The target is an Asp23/Gls24 family envelope stress response protein from Pseudarthrobacter, and the sequence here may be a single domain of it. The binder is an antibody Fv; H: marks its heavy chain, L: its light chain, and residues without a prefix belong to the target. Numbering runs sequentially along each chain. Structures and binding outcomes alike are computed here; nothing has been measured.

Target sequence: MTEALVPQPGRTQVPAGLAAQLQEAVLAVDGVSATYPARPLRQVMAAVAKEPVPHIDVVPSDDGLRVTARIGVAADNGPDVARSVAGAIRSHLAPQPVQVHVVIVTMAPSGNG

Starting design, VH then VL: VH: DVQLQESGPGLVKPSQSLSLTCSVTGYSITSGGDWNWIRQFPGNKLEWMGYINFQGITLYNPSLKNRVSITRDTSKNQFFLKLNSVTAEDTARYYCTRAEEGSVYWGQGTLVTVSA VL: DIVMTQSQKFMSTSVGDRVSITCKASQNVLTFLAWYQQKPGQSPKLLIYSATRRHTGVPDRFTGSGSGTDFTLTINNMKSEDLADYFCQQFFSSPRTFGAGTKLELK

The two are predicted to dock like this:
């Protein structure tokens, strides 16, 4: 689905403060080396508007909230790190029901933080 | 069934630290959720103090100005509150809670009085 | 900090009545709003989470509504066992904050 700035503005009613707090929580998880900006279109829009690009994408959904985090992993078990990231996001938002998607963008062996 | 029970000294002198333990049964503190400390002042005002989550990540209320520390002992299934440099204004009933999707459970609370 | 305002500190009501308790957030909190019931001498209990969802075991006479900044807890068919303090809490942003409470009294 192509961007739809006018007909369906993304539910950006989520204040930047929440996304920033979630990013901090994600970065604090063992094995996470970095977070990455959400979609390429959002990166272009933020650059044009001279605004920070949100790394944690938070979008209302039919049944609650959908959160997407794109992470770099410095650990031997990327899936375990991804599960921990999802748990940290759910902890931060509890008791709100949320759908969490974690995407591993980069991966490196353990032994570096 | 998750049960949370607070314990610790009920009387603390000003300028000292208060230390409380939350003992958890029926659920492992490493299995999920966030494990909070919340206090209720005389007059019923509630203040969230912070949490330690199931992974050991902490988050604190900035109003406590780094006086607060929350830790855990996973082998005993307990988590702890330490509040430094207390004054009479820290007199409150202290609760530990578990928050998880769709669920928040509270302990019974323990009264802590700060008095000379 | 997001300030949660419960403008009514006390409310008098009768058994069988419909009672509405309001809570206003100083910023948009979406539906990240919980309601708690606290009876005298007891710890708070979760009634409603996500603004409208009843916690397990909560009678269906308790209904939550609203989103954004304006929220309401409604008790239909008020019962004497519903005499309590009621608090709202936002968990949208840290620090999580509570309203000052509304005490429900029987008249």
């Amino acid at each position: 689905m192509t961007e739809a700035l006018v007909p369906q503005p993304g539910r950006t009613q989520v204040p930047a403060g929440l996304a920033a707090q979630l990013q901090e929580a994600v970065l604090a998880v063992d094995g996470v080396s970095a977070t990455y900006p959400a979609r390429p279109l959002r990166q272009v829009m933020a650059a044009v508007a001279k605004e920070p690009v949100p790394h944690i994408d938070v979008v209302p959904s039919d049944d609650g909230l959908r959160v997407t985090a794109r992470i770099g992993v410095a650990a031997d078990n990327g899936p375990d790190v991804a599960r921990s990231v999802a748990g940290a996001i759910r902890s931060h938002l509890a008791p709100q029901p949320v759908q969490v998607h974690v995407v591993i963008v980069t991966m490196a062996p353990s032994g570096n933080g | 069934d998750v049960q949370l029970q607070e314990s610790g000294p009920g009387l603390v002198k000003p300028s000292q630290s208060l230390s409380l333990t939350c003992s958890v049964t029926g659920y492992s503190i490493t299995s999920g959720g966030d494990w909070n400390w919340i206090r209720q002042f005389p007059g019923n005002k509630l203040e969230w103090m912070g949490y330690i989550n199931f992974q050991g990540i902490t988050l604190y209320n900035p109003s406590l100005k780094n006086r607060v520390s929350i830790t855990r002992d996973t082998s005993k299934n307990q988590f702890f509150l330490k509040l430094n440099s207390v004054t009479a204004e820290d007199t409150a009933r202290y609760y530990c809670t578990r928050a998880e999707e769709g669920s928040v459970y509270w302990g019974q609370g323990t009264l802590v009085t700060v008095s000379a | 900090d997001i300030v949660m305002t419960q403008s009514q500190k006390f409310m008098s009501t009768s058994v069988g009545d419909r009672v509405s308790i309001t809570c206003k957030a100083s910023q948009n909190v979406l539906t990240f709003l919980a309601w708690y019931q606290q009876k005298p001498g007891q710890s708070p209990k979760l009634l409603i989470y996500s603004a409208t969802r009843r916690h397990t075991g909560v009678p269906d006479r308790f209904t939550g509504s609203g989103s954004g900044t304006d929220f309401t807890l409604t008790i239909n068919n008020m019962k004497s066992e519903d005499l309590a303090d009621y608090f709202c809490q936002q968990f949208f942003s840290s620090p999580r904050t509570f309203g000052a409470g509304t005490k429900l009294e029987l008249k």

The site joins a helix face (S84, G87, A88, S91, H92) to the loop after it, A94 to P97, with L18, Q21, P60 and L65 alongside. It is mostly small and greasy, with a few polar handles. In the starting model H: covers the helix through CDR-H2 and the loop through CDR-H3. L: holds the loop from the other side: L:F32, L:Y49 and L:F91 lie against it, L:S50 hydrogen-bonds to Q96, and L:F92 reaches P15 and L18. This is the first running best.

The first mutant pairs G to I at H: position 102 with S to N at L: position 94. Introduce both and what you get is a large predicted decline in binding, so the running best stays. Before the edits, H:G102 in CDR-H3 shares a backbone-to-backbone hydrogen bond with P95, and the backbone of L:S94 in CDR-L3 bonds to Q21. Afterwards the model cannot place either residue with confidence, so the new contacts are unreadable. Isoleucine's bulk may not fit where glycine sat, but the pair leaves the blame unassigned.

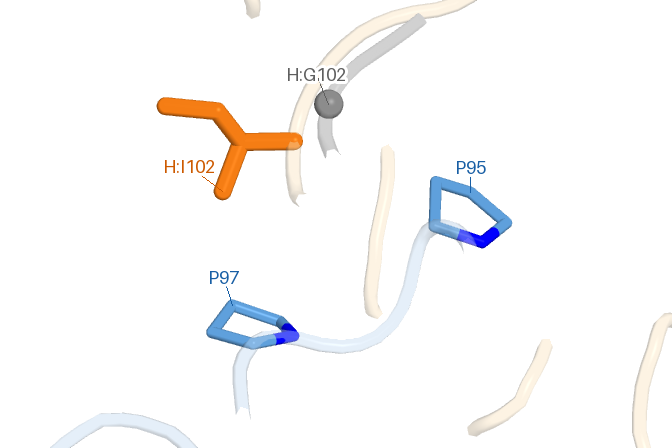
G to I at H: position 102, shown with target residues P95 and P97. In every panel, a dashed line is a polar contact in that particular model; the description keeps to bonds found in a majority of the models.

Next come N to L at H: position 53 and F to Y at L: position 91. The double mutant looks like a better binder than the running best, by prediction, and both edits carry forward. H:N53, in CDR-H2, sits against S91; H:L53 covers A88 as well. L:Y91, in CDR-L3, keeps the phenylalanine's contacts with A94, P95 and Q96 and adds a hydrogen bond to Q96. The salt bridge from H:E101 to R90 disappears, yet the forecast still improves. Leucine suits the greasy alanine and tyrosine's hydroxyl suits Q96, a plausible reading that cannot split the credit.

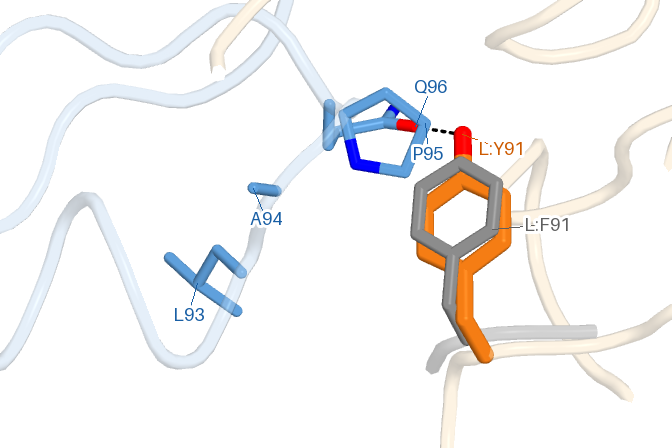
F to Y at L: position 91, shown with target residues L93, A94, P95 and Q96.

The next mutant takes Q to N at H: position 55 and F to M at L: position 32. Bottom line on the pair: improved binding, as predicted, and both edits join the running best. In CDR-H2, H:Q55 hydrogen-bonds to the backbone of S84 and lies against A88; the shorter H:N55 only grazes V29 and A88. In CDR-L1, L:M32 stays on L65 and Q96 but gives up L93. On paper that is a net loss of contact, so the listed contacts do not explain the gain.

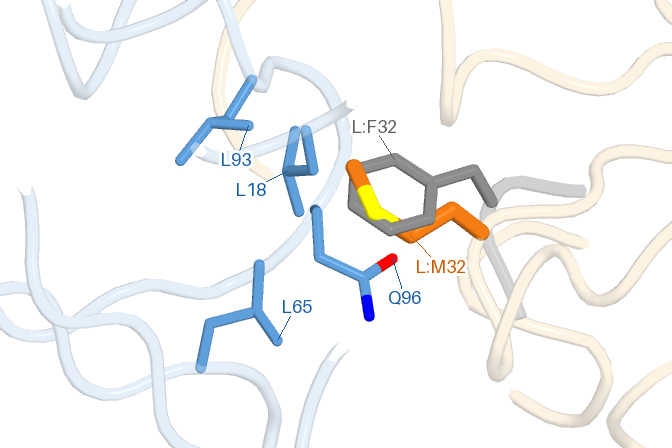
F to M at L: position 32, shown with target residues L18, L65, L93 and Q96.

Now Y to N at L: position 49, a framework residue beside CDR-L2. Against the target, this mutant is predicted to perform far worse than the running best, and it is dropped. L:Y49 lies across P95 and P97; L:N49 keeps P95 and loses P97. A small polar amide probably makes a poor replacement for a broad aromatic ring against two prolines.

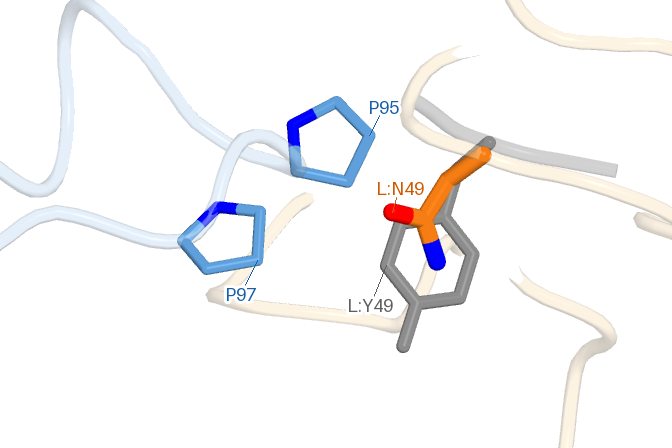
Y to N at L: position 49, shown with target residues P95 and P97.

Back in CDR-L3, the edit is S to K at L: position 94. Flag on this one: a possible no-op for affinity, on the computed ranking, so the running best stands. The backbone bond to Q21 survives, and the lysine side chain adds a hydrogen bond to the backbone of H92 and contact with H92 itself. L:R96 also picks up a bond to the backbone of A94. The contacts do not say why these additions bring no gain.

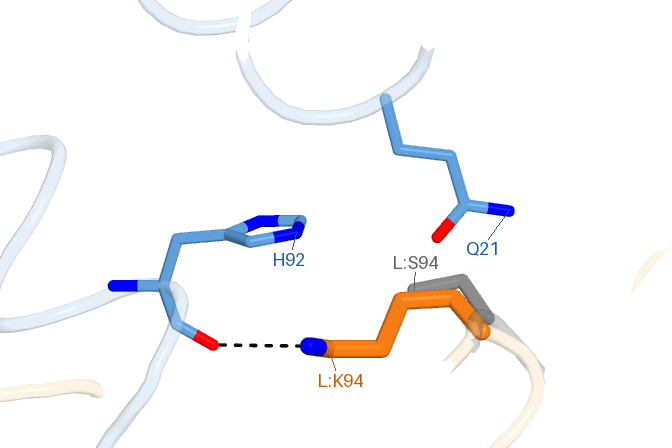
S to K at L: position 94, shown with target residues Q21 and H92.

This mutant combines F to E at H: position 54 with S to D at H: position 103. For the pair, predicted binding to the target is steady, and neither edit is kept. H:F54, in CDR-H2, covers G87, A88 and S91; H:E54 swaps that coverage for a hydrogen bond to S91. Position 103, in CDR-H3, merely skims P95 either way. The new polar bond may offset the lost aromatic contact, though the second edit blurs the reading.

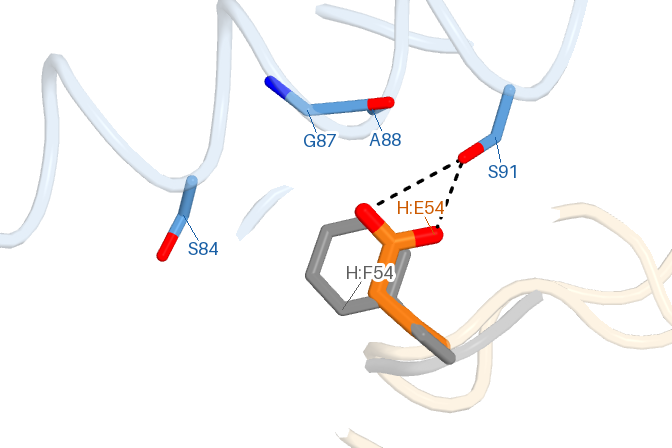
F to E at H: position 54, shown with target residues S84, G87, A88 and S91.

Two more edits arrive together: D to I at H: position 34 and S to D at L: position 94. Introduce them and what you get is a predicted decline in binding, so the running best holds. H:D34, in CDR-H1, lightly meets S91, H92 and A94, while H:I34 presses on S91 alone. L:D94 touches Q21 but no longer makes the backbone hydrogen bond to it. That lost bond may contribute, but the bulkier H:I34 could matter too.

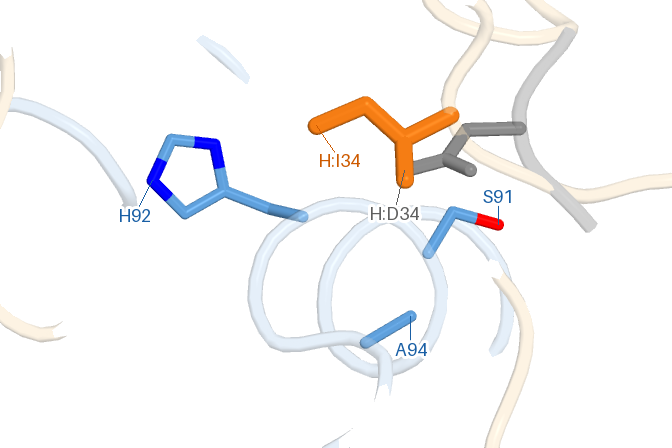
D to I at H: position 34, shown with target residues S91, H92 and A94.

E to T at H: position 101, in CDR-H3, is a single edit. The mutant looks like neither a better nor a worse binder than the running best, according to the prediction, and it is set aside. Glutamate and threonine both rest against P97. The glutamate's salt bridge to R90 is already absent from the running best, so its charge probably has little left to contribute.

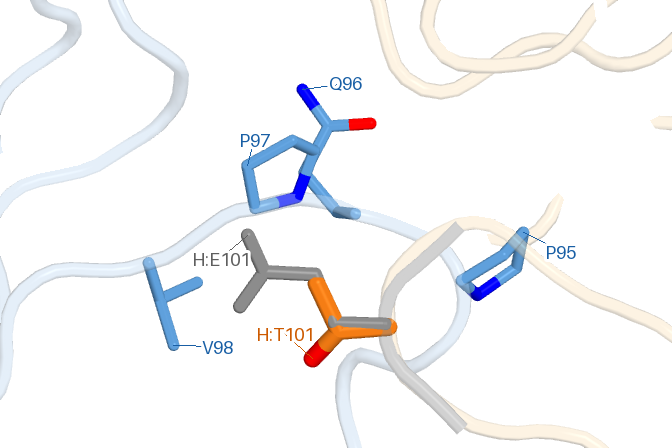
E to T at H: position 101, shown with target residues P95, Q96, P97 and V98.

S to L at L: position 50 follows, in CDR-L2. Bottom line on this edit: much poorer binding, as modelled, and it is rejected. L:S50 hydrogen-bonds to Q96; L:L50 sits on P97 instead. Nearby, L:T31 loses its own hydrogen bond to Q96 and L:R53 loses its contact with P97. Leucine's side chain cannot hydrogen-bond, so the likely cost is a polar handle traded for grease.

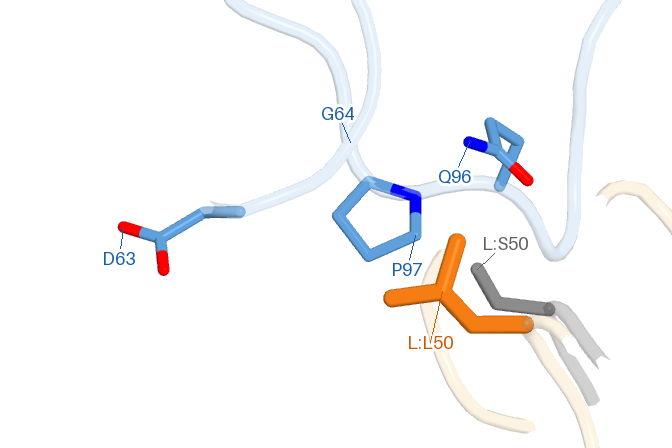
S to L at L: position 50, shown with target residues D63, G64, Q96 and P97.

Another double mutant: E to L at H: position 100 and Y to D at L: position 91. Against the target, it is predicted to perform far worse than the running best, which stays unchanged. H: position 100, in CDR-H3, only skirts A94 and P95 before and after. L:D91 still hydrogen-bonds to Q96 but no longer covers P95, and L:T31 loses its bond to Q96. The missing aromatic ring is a reasonable suspect, though the paired edit prevents a firm verdict.

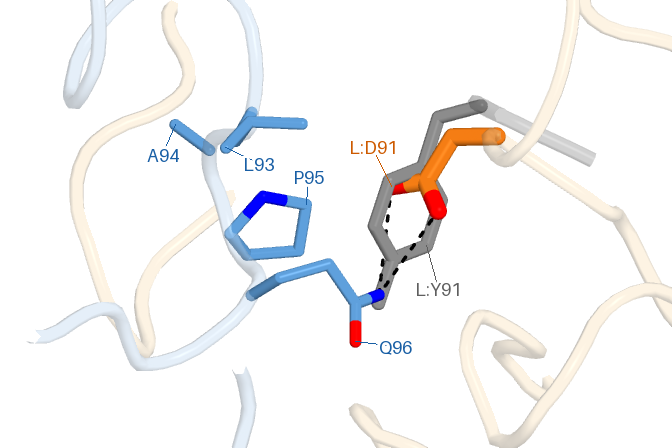
Y to D at L: position 91, shown with target residues L93, A94, P95 and Q96.

Here Y to H at H: position 51 meets S to R at L: position 94. Flag on the pair: another possible no-op for predicted affinity, and neither edit is adopted. H:Y51, in CDR-H2, hydrogen-bonds to H92; H:H51 only grazes it. L:R94 keeps the backbone bond to Q21 and adds hydrogen bonds to H92 and its backbone, while H:L53 now leans on H92 too. Lost and gained polar contacts may roughly cancel.

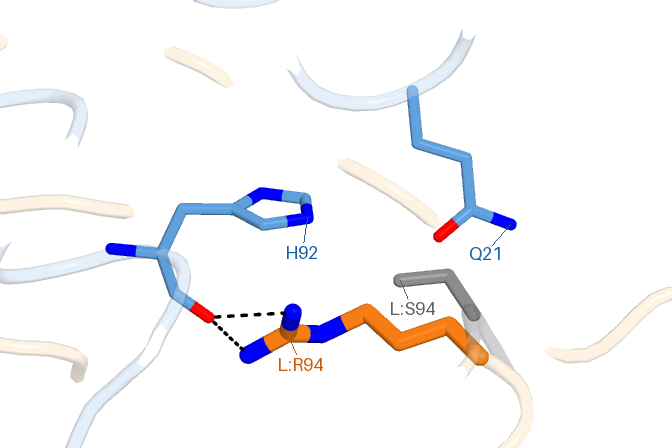
S to R at L: position 94, shown with target residues Q21 and H92.

The light chain then takes L to M at position 30 and R to I at position 96. For this pair, predicted binding to the target is lower, and the running best remains. L:L30, in CDR-L1, touches P60; L:M30 spreads over V14, P15, P60 and L65. L:R96, in CDR-L3, hydrogen-bonds to the backbone of H92, whereas L:I96 has no lasting target contact. Isoleucine cannot replace that side-chain bond, which may outweigh the methionine's extra reach, but the edits are not separated.

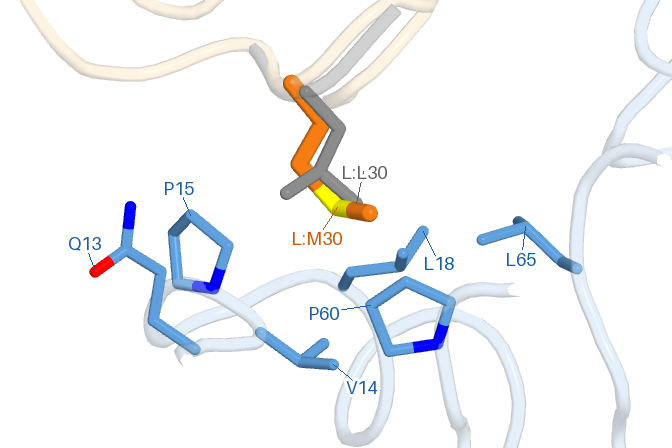
L to M at L: position 30, shown with target residues V14, P15, P60 and L65.

Position 34 of H: returns, this time D to S and alone. The mutant looks like a better binder than the running best, again by prediction, and the edit carries forward. H:D34 lightly touches S91, H92 and A94; H:S34 lightly touches only S91. The contacts shrink, so they do not account for the gain. A small, uncharged side chain may simply sit more comfortably here than a charged or bulky one.

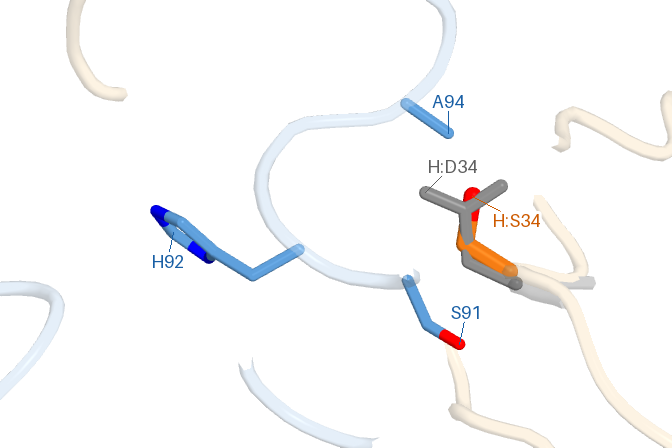
D to S at H: position 34, shown with target residues S91, H92 and A94.

S to K at L: position 94 is then retried, now beside H:S34. Introduce it and what you get is no predicted shift in binding, so serine stays. The backbone bond to Q21 holds, and the lysine side chain again bonds to the backbone of H92 while lying against Q21 and H92. L:R96 again gains its bond to the backbone of A94. As before, the contacts leave the lack of benefit unexplained.

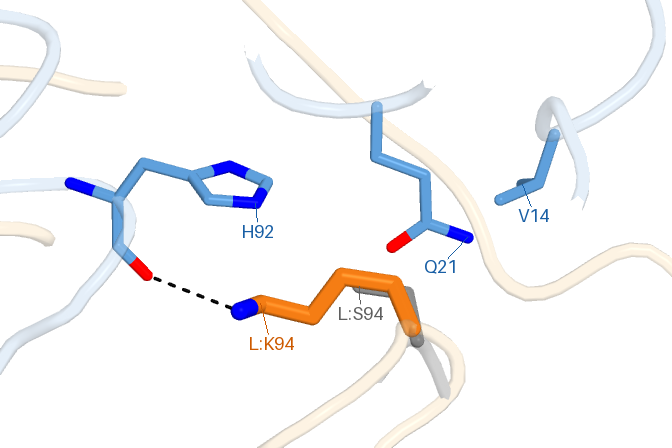
S to K at L: position 94, shown with target residues V14, Q21 and H92.

Last, H to F at L: position 55, at the edge of CDR-L2. Bottom line on this edit: binding unaffected, as far as the model can tell, and it is not kept. Neither histidine nor phenylalanine has a lasting contact with the target, which plausibly explains the flat result.

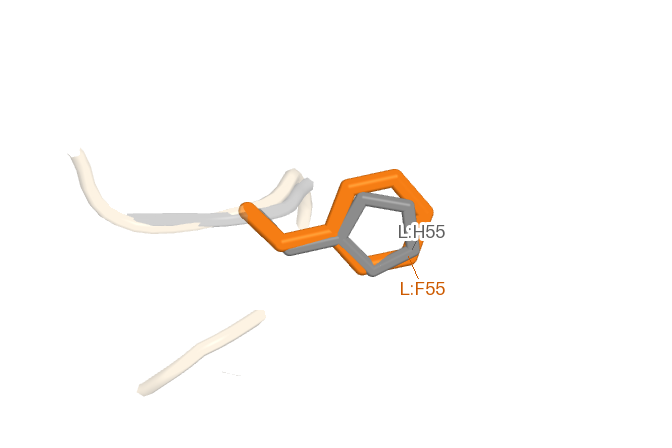
H to F at L: position 55, with no target residue close enough to be drawn.

The overall best is therefore the running best from D to S at H: position 34. It also carries H:L53, H:N55, L:M32 and L:Y91, and it is predicted to bind far better than the starting design.

Final design, VH then VL: VH: DVQLQESGPGLVKPSQSLSLTCSVTGYSITSGGSWNWIRQFPGNKLEWMGYILFNGITLYNPSLKNRVSITRDTSKNQFFLKLNSVTAEDTARYYCTRAEEGSVYWGQGTLVTVSA VL: DIVMTQSQKFMSTSVGDRVSITCKASQNVLTMLAWYQQKPGQSPKLLIYSATRRHTGVPDRFTGSGSGTDFTLTINNMKSEDLADYFCQQYFSSPRTFGAGTKLELK

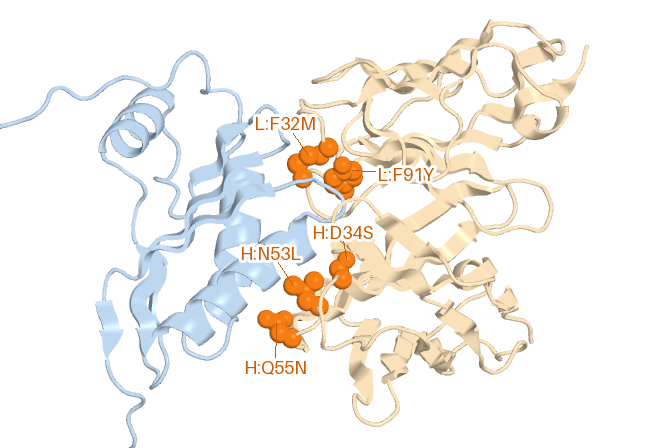
The whole final complex, target pale blue and binder pale orange, with the side chains that differ from the start as orange spheres.

What does this target want? The predictions favor a broad aromatic ring at L:49 against P95 and P97, and a small hydroxyl side chain at L:50 for Q96; asparagine at the first and leucine at the second both cost heavily. Tyrosine at L:91 looks favorable because it offers both a ring and a bond to Q96, though every test there came with a partner edit. On the helix, leucine at H:53 suits A88 and S91, with the same caveat. Serine at H:34 has the cleaner support, having improved the forecast alone; bulky isoleucine there is best avoided, though it was tested only in a pair.

L:94 tolerates lysine, and apparently arginine, where the backbone bond to Q21 persists, but neither brings a gain. Keep glycine at H:102 and arginine at L:96 as cautious choices, since their replacements failed only in company. H:101 and L:55 look permissive to the changes tried. Above all, the predictions favor covering the prolines with rings while keeping Q96 hydrogen-bonded, and they warn that adding contacts does not by itself improve binding.